Nanobody substitutions against a thioredoxin-like protein from Dielma fastidiosa

An arginine on one of the target's helices stood out at this site, its long, positively charged side chain meeting both aspartate and leucine from the starting nanobody's CDR3. All structures and outcomes here were computed, and none was measured.

Target sequence: MKKFKLIQLNGDVCAGCAQNLPVVRQVLANRDDCDFVEIGELEEIAKIVRRYGLTHLPALVLLGNNEFIGEVHGYQPEEILAVWLDAKIEQFNRQGERA

Starting nanobody sequence: QVQLVESGGGSVQAGGSLRLSCAASGSLSGILILGWFRQAPGKEREGVAALLTSLAWAYYANSVKGRFTVSLDNAKNTVYLQMNSLKPEDTALYYCAALEDGPDFTDGEDAFDYWGQGTQVTVSA

Predicted starting complex, target first:
């Protein structure tokens, strides 16, 4: 398992779910440290929503070493998602160096 | 606190329809997700259909897509499950469930905060 995991919480009435997939694939094609997982089962979605205090769906949730780093909601343009992902991963890695 | 009361269950022949209702006591303002689960004897509980109270997102189990519709009447604090083209495999105890808005970082096993008593749906061949 890679150090980072990006999780998409899917749904059947969900305007951004299908549109985000090619964007995520493109952003992750340029790195080797992050897995991508789609979750579409209700109890799994609800547990993640509850555990991390999400307030909106659809959501992309980022974990580092199974620890919540951040989330984004709705459709994500490629450039915005890439910058966000880089910043979150760098911040997480920097915090680990100081620990 | 929210109390959930289901109604509308019963017996029906295959191909028939039923509409389940789940009335929520109190305000829905603190509820993020309302949904329906079901459990048949000897089987694990499964999610059937759910929606965000904002209506921006909904879920359906693969086995019910195209046959069941979940909806919300905010004025009545009631979530519905319209079940069409019923099959014997839909026979189960159907539960209403609600997930509160707000962070909860505990490791509790229940995905949802509030559960109704259940209403029986029996579909004969």
């Amino acid at each position: 398992m890679k150090k980072f995991k990006l999780i998409q919480l899917n749904g059947d009435v969900c305007a951004g779910c299908a549109q985000n997939l090619p964007v995520v694939r493109q952003v992750l094609a340029n790195r080797d440290d992050c897995d991508f997982v789609e979750i579409g089962e209700l109890e799994e979605i609800a547990k993640i929503v509850r555990r991390y205090g999400l307030t909106h769906l659809p959501a992309l949730v980022l974990l580092g070493n199974n620890e919540f780093i951040g989330e984004v909601h709705g459709y994500q343009p490629e450039e915005i998602l890439a910058v966000w992902l880089d910043a979150k991963i760098e911040q997480f890695n920097r915090q680990g160096e100081r620990a | 606190q929210v109390q959930l009361v289901e109604s509308g269950g019963g017996s029906v022949q295959a191909g028939g329809s039923l509409r389940l209702s789940c009335a929520a006591s109190g305000s829905l303002s603190g509820i993020l997700i309302l949904g329906w689960f079901r459990q048949a004897p000897g089987k694990e509980r499964e999610g059937v259909a759910a929606l965000l109270t904002s209506l921006a997102w909904a879920y359906y189990a693969n086995s019910v897509k195209g046959r069941f519709t979940v909806s919300l009447d905010n004025a009545k604090n009631t979530v519905y499950l319209q079940m069409n083209s019923l099959k014997p495999e839909d026979t189960a105890l159907y539960y209403c469930a609600a997930l509160e808005d707000g962070p909860d970082f505990t490791d509790g096993e229940d995905a949802f905060d509030y559960w109704g008593q259940g209403t029986q749906v029996t579909v004969s061949a």

Numbering runs sequentially along each chain and follows no antibody scheme. The arginine was target Arg50, on a helix that also presented Leu42, Glu43 and Ala46 to the binder. CDR2 lay along the target loop from Asn10 to Cys14, and CDR1 reached target Thr55. Each mutant was built on and compared with the template, the best design up to that point.

The first mutant had serine in place of Thr106, a CDR3 residue with no lasting target contact. The prediction was essentially unchanged. Serine only grazed target Arg50, so removing a methyl group here probably mattered little.

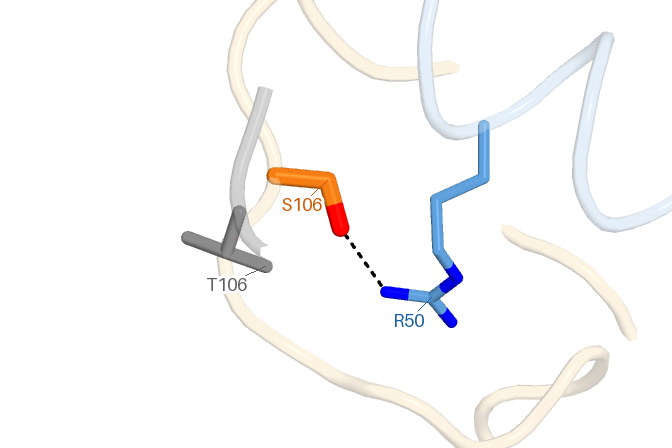
Serine in place of binder Thr106 near target Arg50, with the old side chain gray, the new one orange and the target blue. Only one of the repeated predictions is pictured each time, with dashes for its possible hydrogen bonds; a bond that most other predictions lack is treated as absent in the text.

Next came asparagine in place of Ser54, in CDR2, which likewise had no steady partner. The modelled interaction held level. The longer polar side chain just reached target His56, apparently too lightly to count.

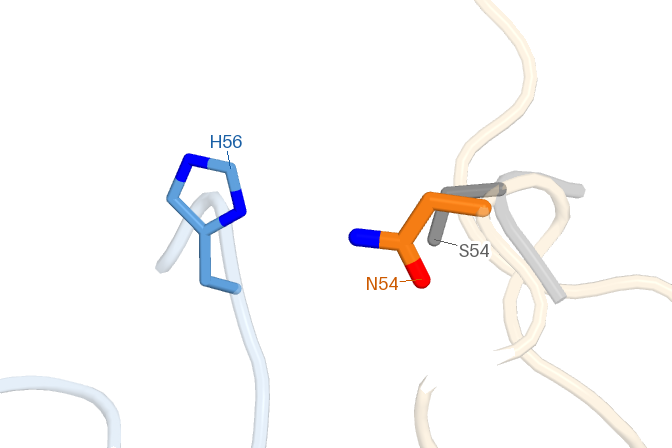
Asparagine in place of binder Ser54, with target His56.

A CDR3 mutant combined lysine in place of Asp101, proline in place of Ala111 and tryptophan in place of Phe112. On the target, Asp101 had brushed Thr55, Ala111 had rested against Glu43, Ala46 and Lys47, and Phe112 had covered Leu42 and Ala46. The result was a predicted gain, and this mutant became the template. Trp112 kept the nonpolar contacts and added a hydrogen bond to target Glu43, which an indole NH can donate and a phenyl ring cannot. Pro111 lay against target Ala46 and Lys47, its backbone hydrogen-bonded to Arg50, while Lys101 found no steady partner. This comparison alone could not divide the credit.

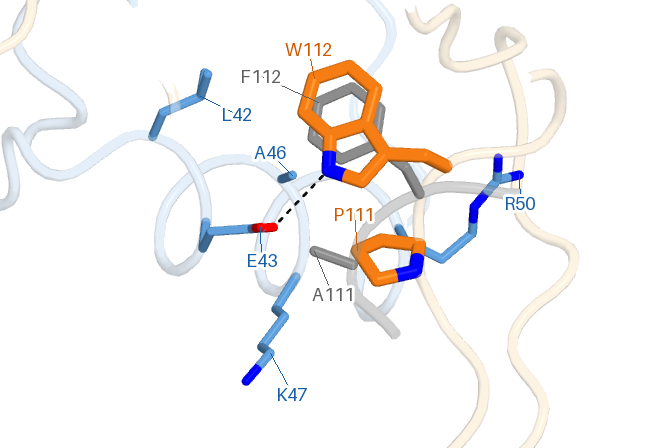
Proline in place of binder Ala111 and tryptophan in place of Phe112, with target Leu42, Glu43, Ala46, Lys47 and Arg50.

Another mutant carried tyrosine in place of Trp57, in CDR2, and threonine in place of both Asp104 and Phe105. Trp57 had hydrogen-bonded to the backbone of target Asn10 and nestled among Asn10, Gly11, Cys14, Ile45 and Leu57. Asp104 had skimmed target Arg50, and Phe105 had leaned on Arg50 and Arg51. The combination was predicted to weaken binding and was dropped. Tyrosine kept the hydrogen bond but no longer reached target Ile45 or Leu57. Thr104 settled against Arg50, and Thr105 lost touch with the target. The smaller ring's reduced nonpolar contact was a plausible cause, though it was not tested alone.

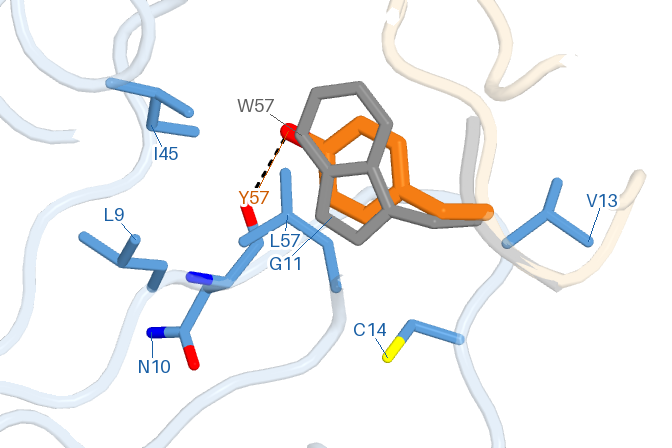
Tyrosine in place of binder Trp57, with target Asn10, Gly11, Cys14, Ile45 and Leu57.

Serine in place of Tyr59, in CDR2, was then joined by serine in place of Gly102 and phenylalanine in place of Asp113. Tyr59 had lain against target Glu41 and Leu42, Gly102 had been at the edge of Arg50, Gly53 and Leu54, and Asp113 had formed a salt bridge with Arg50. This mutant was inferior by the score. Ser59 hydrogen-bonded to the backbone of target Gly40 and the Ser102 backbone to Arg50, while Phe113 hardly met the arginine. The new hydrogen bonds seemingly could not repay the lost aromatic packing, the lost salt bridge, or both.

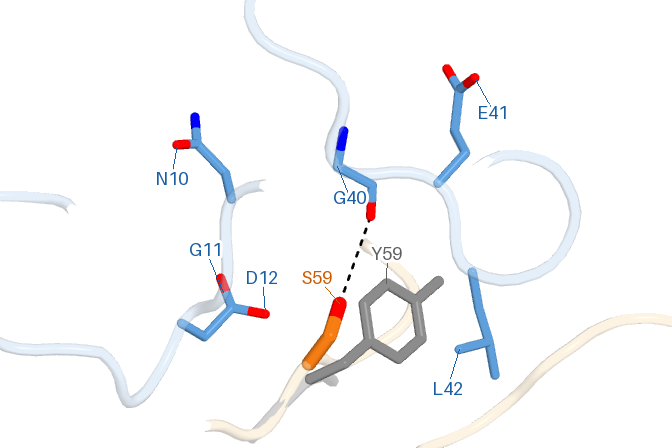
Serine in place of binder Tyr59, with target Gly40, Glu41 and Leu42.

Alanine in place of Trp112 removed the ring that covered target Leu42 and Ala46 and bonded to Glu43. The modelled interaction got weaker, and the template stood. Ala112 made only a backbone hydrogen bond to target Arg50. Binder Pro111 also lost its hold on Ala46 and Arg50, and Trp57 its bond to Asn10. As a lone substitution, this showed that the large side chain mattered, perhaps by seating the nanobody as well as covering the helix.

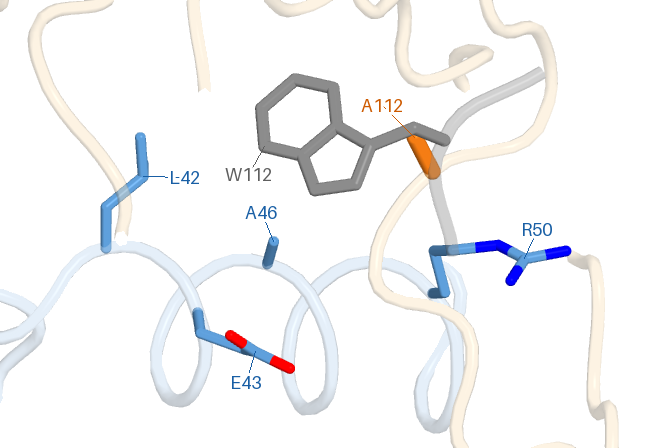
Alanine in place of binder Trp112, with target Leu42, Glu43, Ala46 and Arg50.

In CDR2, serine in place of Leu52 shortened a side chain that had pressed against target Leu57. The substitution was computed to be favorable and entered the template. Serine itself scarcely reached Leu57, but CDR1 gained contacts: binder Leu32 with target Val49 and His56, and binder Ile33 with Leu57. Binder Leu99 meanwhile let go of Arg50. The leucine may have been a spacer whose removal let CDR1 settle closer.

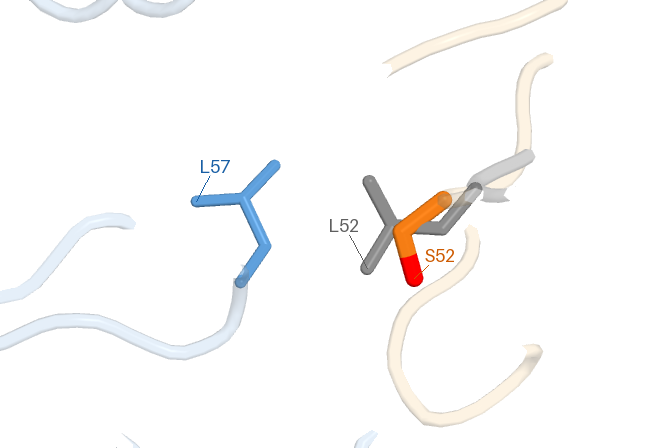
Serine in place of binder Leu52, with target Leu57.

The next mutant had aspartate in place of Ser52, valine in place of Lys101 and proline in place of Gly102. Ser52 had lightly touched target Leu57, Lys101 by now rested on Thr55, and Gly102 had grazed Gly53 and Leu54. There was no clear predicted gain or loss, so none was kept. Asp52 met target Leu57, Val101 kept the Thr55 contact, and Pro102 had no steady partner. Aspartate was perhaps still compact enough to fit, and the lysine's charge appeared dispensable.

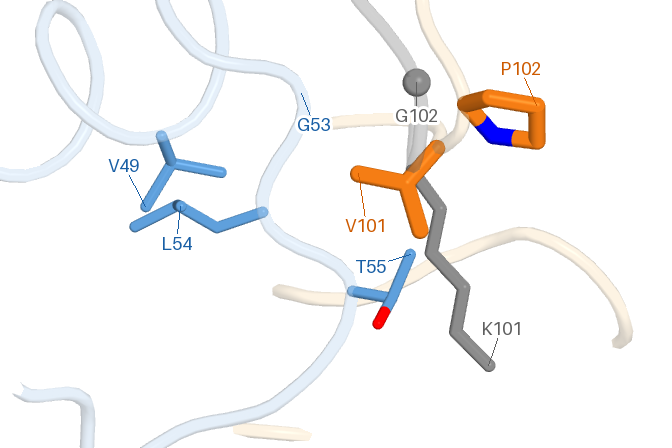
Valine in place of binder Lys101 and proline in place of Gly102, with target Val49, Gly53, Leu54 and Thr55.

Lysine in place of Ala58 altered a CDR2 residue that paired its backbone with those of target Asp12 and Val13 and sat against Val13. The two designs scored about alike. Lysine preserved all these contacts, as would be expected where the main chain does most of the work.

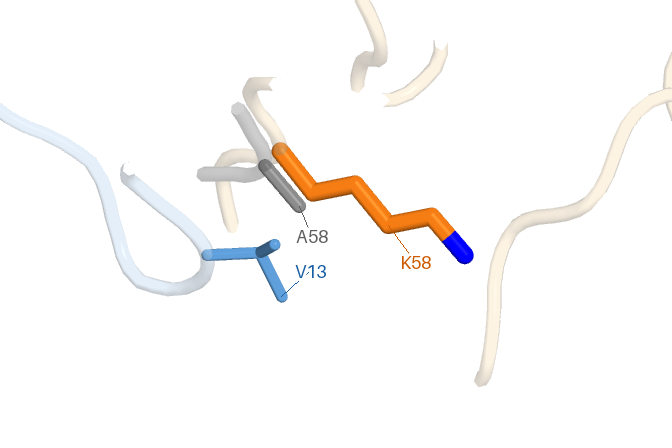
Lysine in place of binder Ala58, with target Val13.

Alanine in place of Pro111 restored the starting residue where proline had touched target Ala46, Lys47 and Arg50. The reversion was computed to be neutral. Alanine kept the Ala46 contact and the backbone hydrogen bond to Arg50. Proline was thus unnecessary in this template, which pointed to Trp112 as the likelier source of the earlier CDR3 gain.

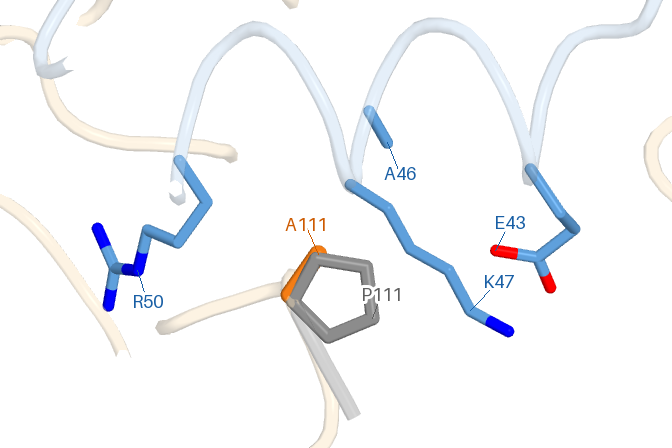
Alanine in place of binder Pro111, with target Glu43, Ala46, Lys47 and Arg50.

A further mutant brought phenylalanine in place of Tyr59, serine in place of Gly102 and isoleucine in place of Asp107. The tyrosine had packed against target Glu41 and Leu42, the glycine had skirted Gly53 and Leu54, and the aspartate had paired with Arg51. Predicted binding stayed much the same. Phe59 retained the packing, Ser102 brushed target Arg50, and Ile107 had no lasting contact. Neither the tyrosine hydroxyl nor the Arg51 salt bridge seemed essential.

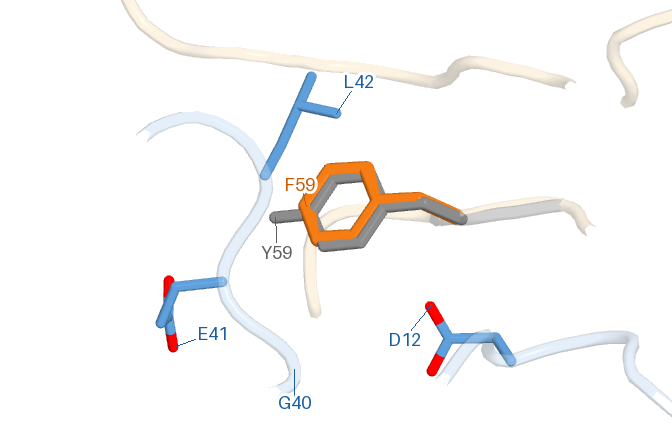
Phenylalanine in place of binder Tyr59, with target Asp12, Gly40, Glu41 and Leu42.

Serine in place of Gly108 added a side chain at a CDR3 position with no steady target contact. The score hardly moved. Serine also stayed clear of the target, and the loop apparently accommodated it.

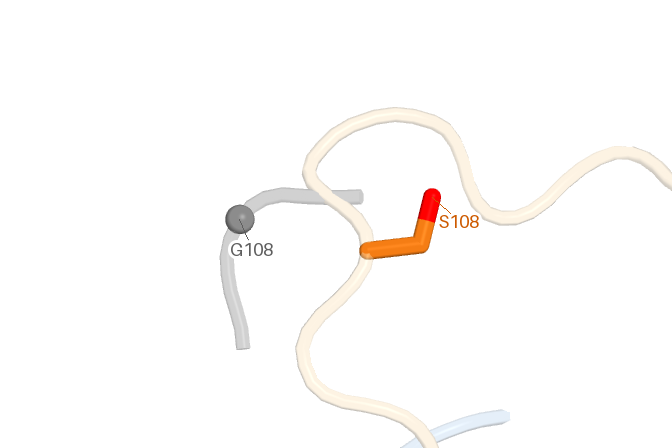
Serine in place of binder Gly108, with the old binder overlaid on the new pose and no target residue near enough to draw.

Aspartate in place of Phe105 exchanged a ring that by then only grazed target Arg51. The modelled interaction was neither clearly stronger nor weaker. Asp105 did lie against target Arg50 and form a salt bridge with it. That arginine already had binder Asp113 as a partner, and another exposed charge pair may have added little.

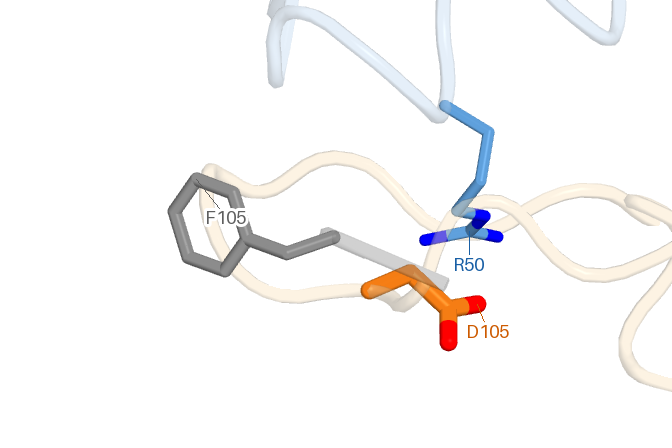
Aspartate in place of binder Phe105 near target Arg50, with the old binder overlaid on the new pose.

Asparagine in place of Trp57 came with leucine in place of Tyr59 and serine in place of Pro103. In this template Trp57 had bonded to the backbones of target Leu9 and Asn10 and packed among Asn10, Gly11, Cys14, Ile45, Leu57 and Pro58. Tyr59 had covered target Glu41 and Leu42, and Pro103 had just reached Gly53. A large predicted loss followed. Asn57 touched only target Cys14, whereas Leu59 still met Glu41 and Leu42 and Ser103 gained a hydrogen bond to Arg50. Vacating the tryptophan's pocket was the likeliest cause, consistent with the milder loss in the mutant carrying Tyr57.

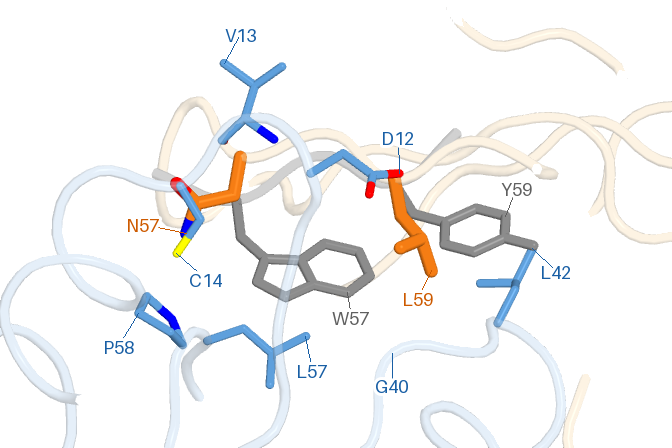
Asparagine in place of binder Trp57 and leucine in place of Tyr59, with target Cys14, Gly40, Leu42, Leu57 and Pro58.

Back in CDR3, a mutant had serine in place of Leu99, glycine in place of Pro103 and serine in place of Asp113. These had respectively packed against target Ala46 and Val49, brushed Gly53 and formed a salt bridge with Arg50. The prediction showed no real difference, and the template was retained. Ser99 and Gly103 made only faint contacts, but Ser113 hydrogen-bonded to target Arg50. Binder Glu100 took up a salt bridge to that arginine and binder Ile33 reached Ala46, so neighbors may have compensated.

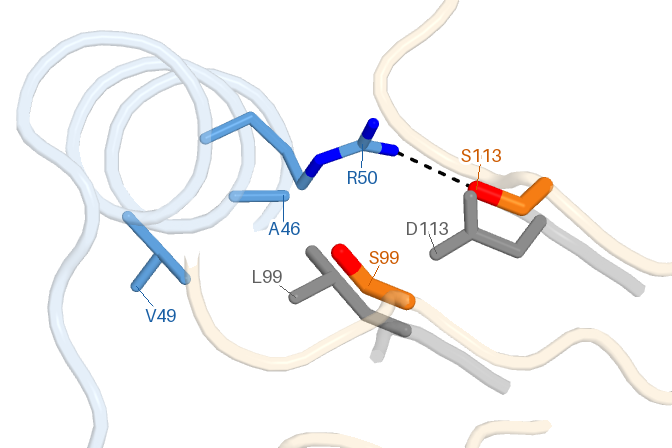
Serine in place of both binder Leu99 and Asp113, with target Ala46, Val49 and Arg50.

Tyrosine in place of Ser52 was combined with aspartate in place of Tyr59 and asparagine in place of Pro111. On the target, the serine had skimmed Leu57, the tyrosine had covered Glu41 and Leu42, and the proline had met Ala46, Lys47 and Arg50. This mutant was computed to be strongly unfavorable. Asp59 left the Leu42 surface and, although it hydrogen-bonded to the backbone of target Asp12, sat close to that residue's negative charge. Tyr52 pressed on target His56 and Leu57, and Asn111 kept proline's packing but not its backbone hydrogen bond. Charge repulsion, lost packing and renewed bulk at binder position 52 could each have contributed.

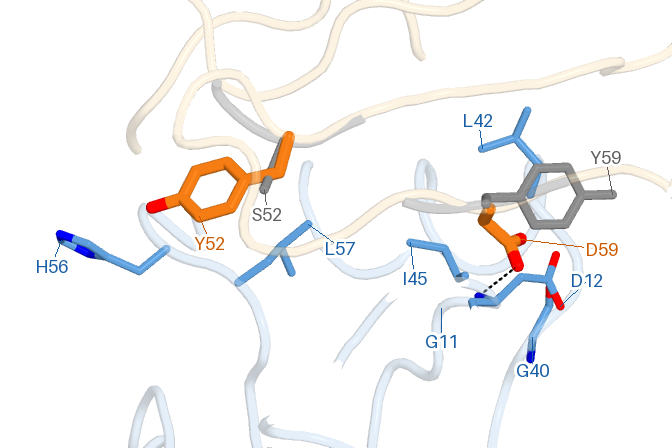
Aspartate in place of binder Tyr59 and tyrosine in place of Ser52, with target Gly11, Asp12, Leu42, His56 and Leu57.

The best design overall had serine in place of Leu52, lysine in place of Asp101, proline in place of Ala111 and tryptophan in place of Phe112. It was far superior to the start by the score, and its interface was predicted with confidence.

Final nanobody sequence: QVQLVESGGGSVQAGGSLRLSCAASGSLSGILILGWFRQAPGKEREGVAALSTSLAWAYYANSVKGRFTVSLDNAKNTVYLQMNSLKPEDTALYYCAALEKGPDFTDGEDPWDYWGQGTQVTVSA

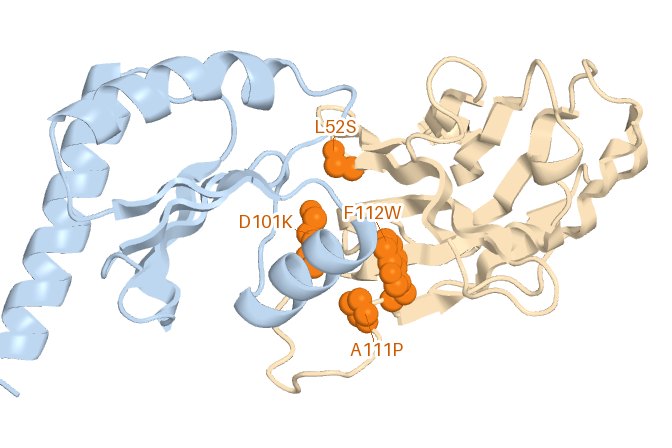
The final complex, with the target pale blue, the binder pale orange and the side chains that differ from the start as orange spheres.

For this target, the predictions favored large aromatic side chains at the main anchors: binder Trp57 between the target's Asn10 loop and its Ile45 and Leu57, and binder Trp112 over Leu42 and Ala46, within bonding reach of Glu43. They also leaned toward tyrosine or phenylalanine at binder position 59, although that position was never varied alone. A small residue at binder position 52 was preferred, apparently leaving room for Leu32 and Ile33 to reach the target. The backbone pairing of binder position 58 with target Asp12 and Val13 held with alanine or lysine. Target Arg50 accepted various polar partners in CDR3, but adding another salt bridge brought no predicted benefit. The models argued against shrinking either tryptophan and, less conclusively, against bulk at binder position 52 or a negative charge beside target Asp12.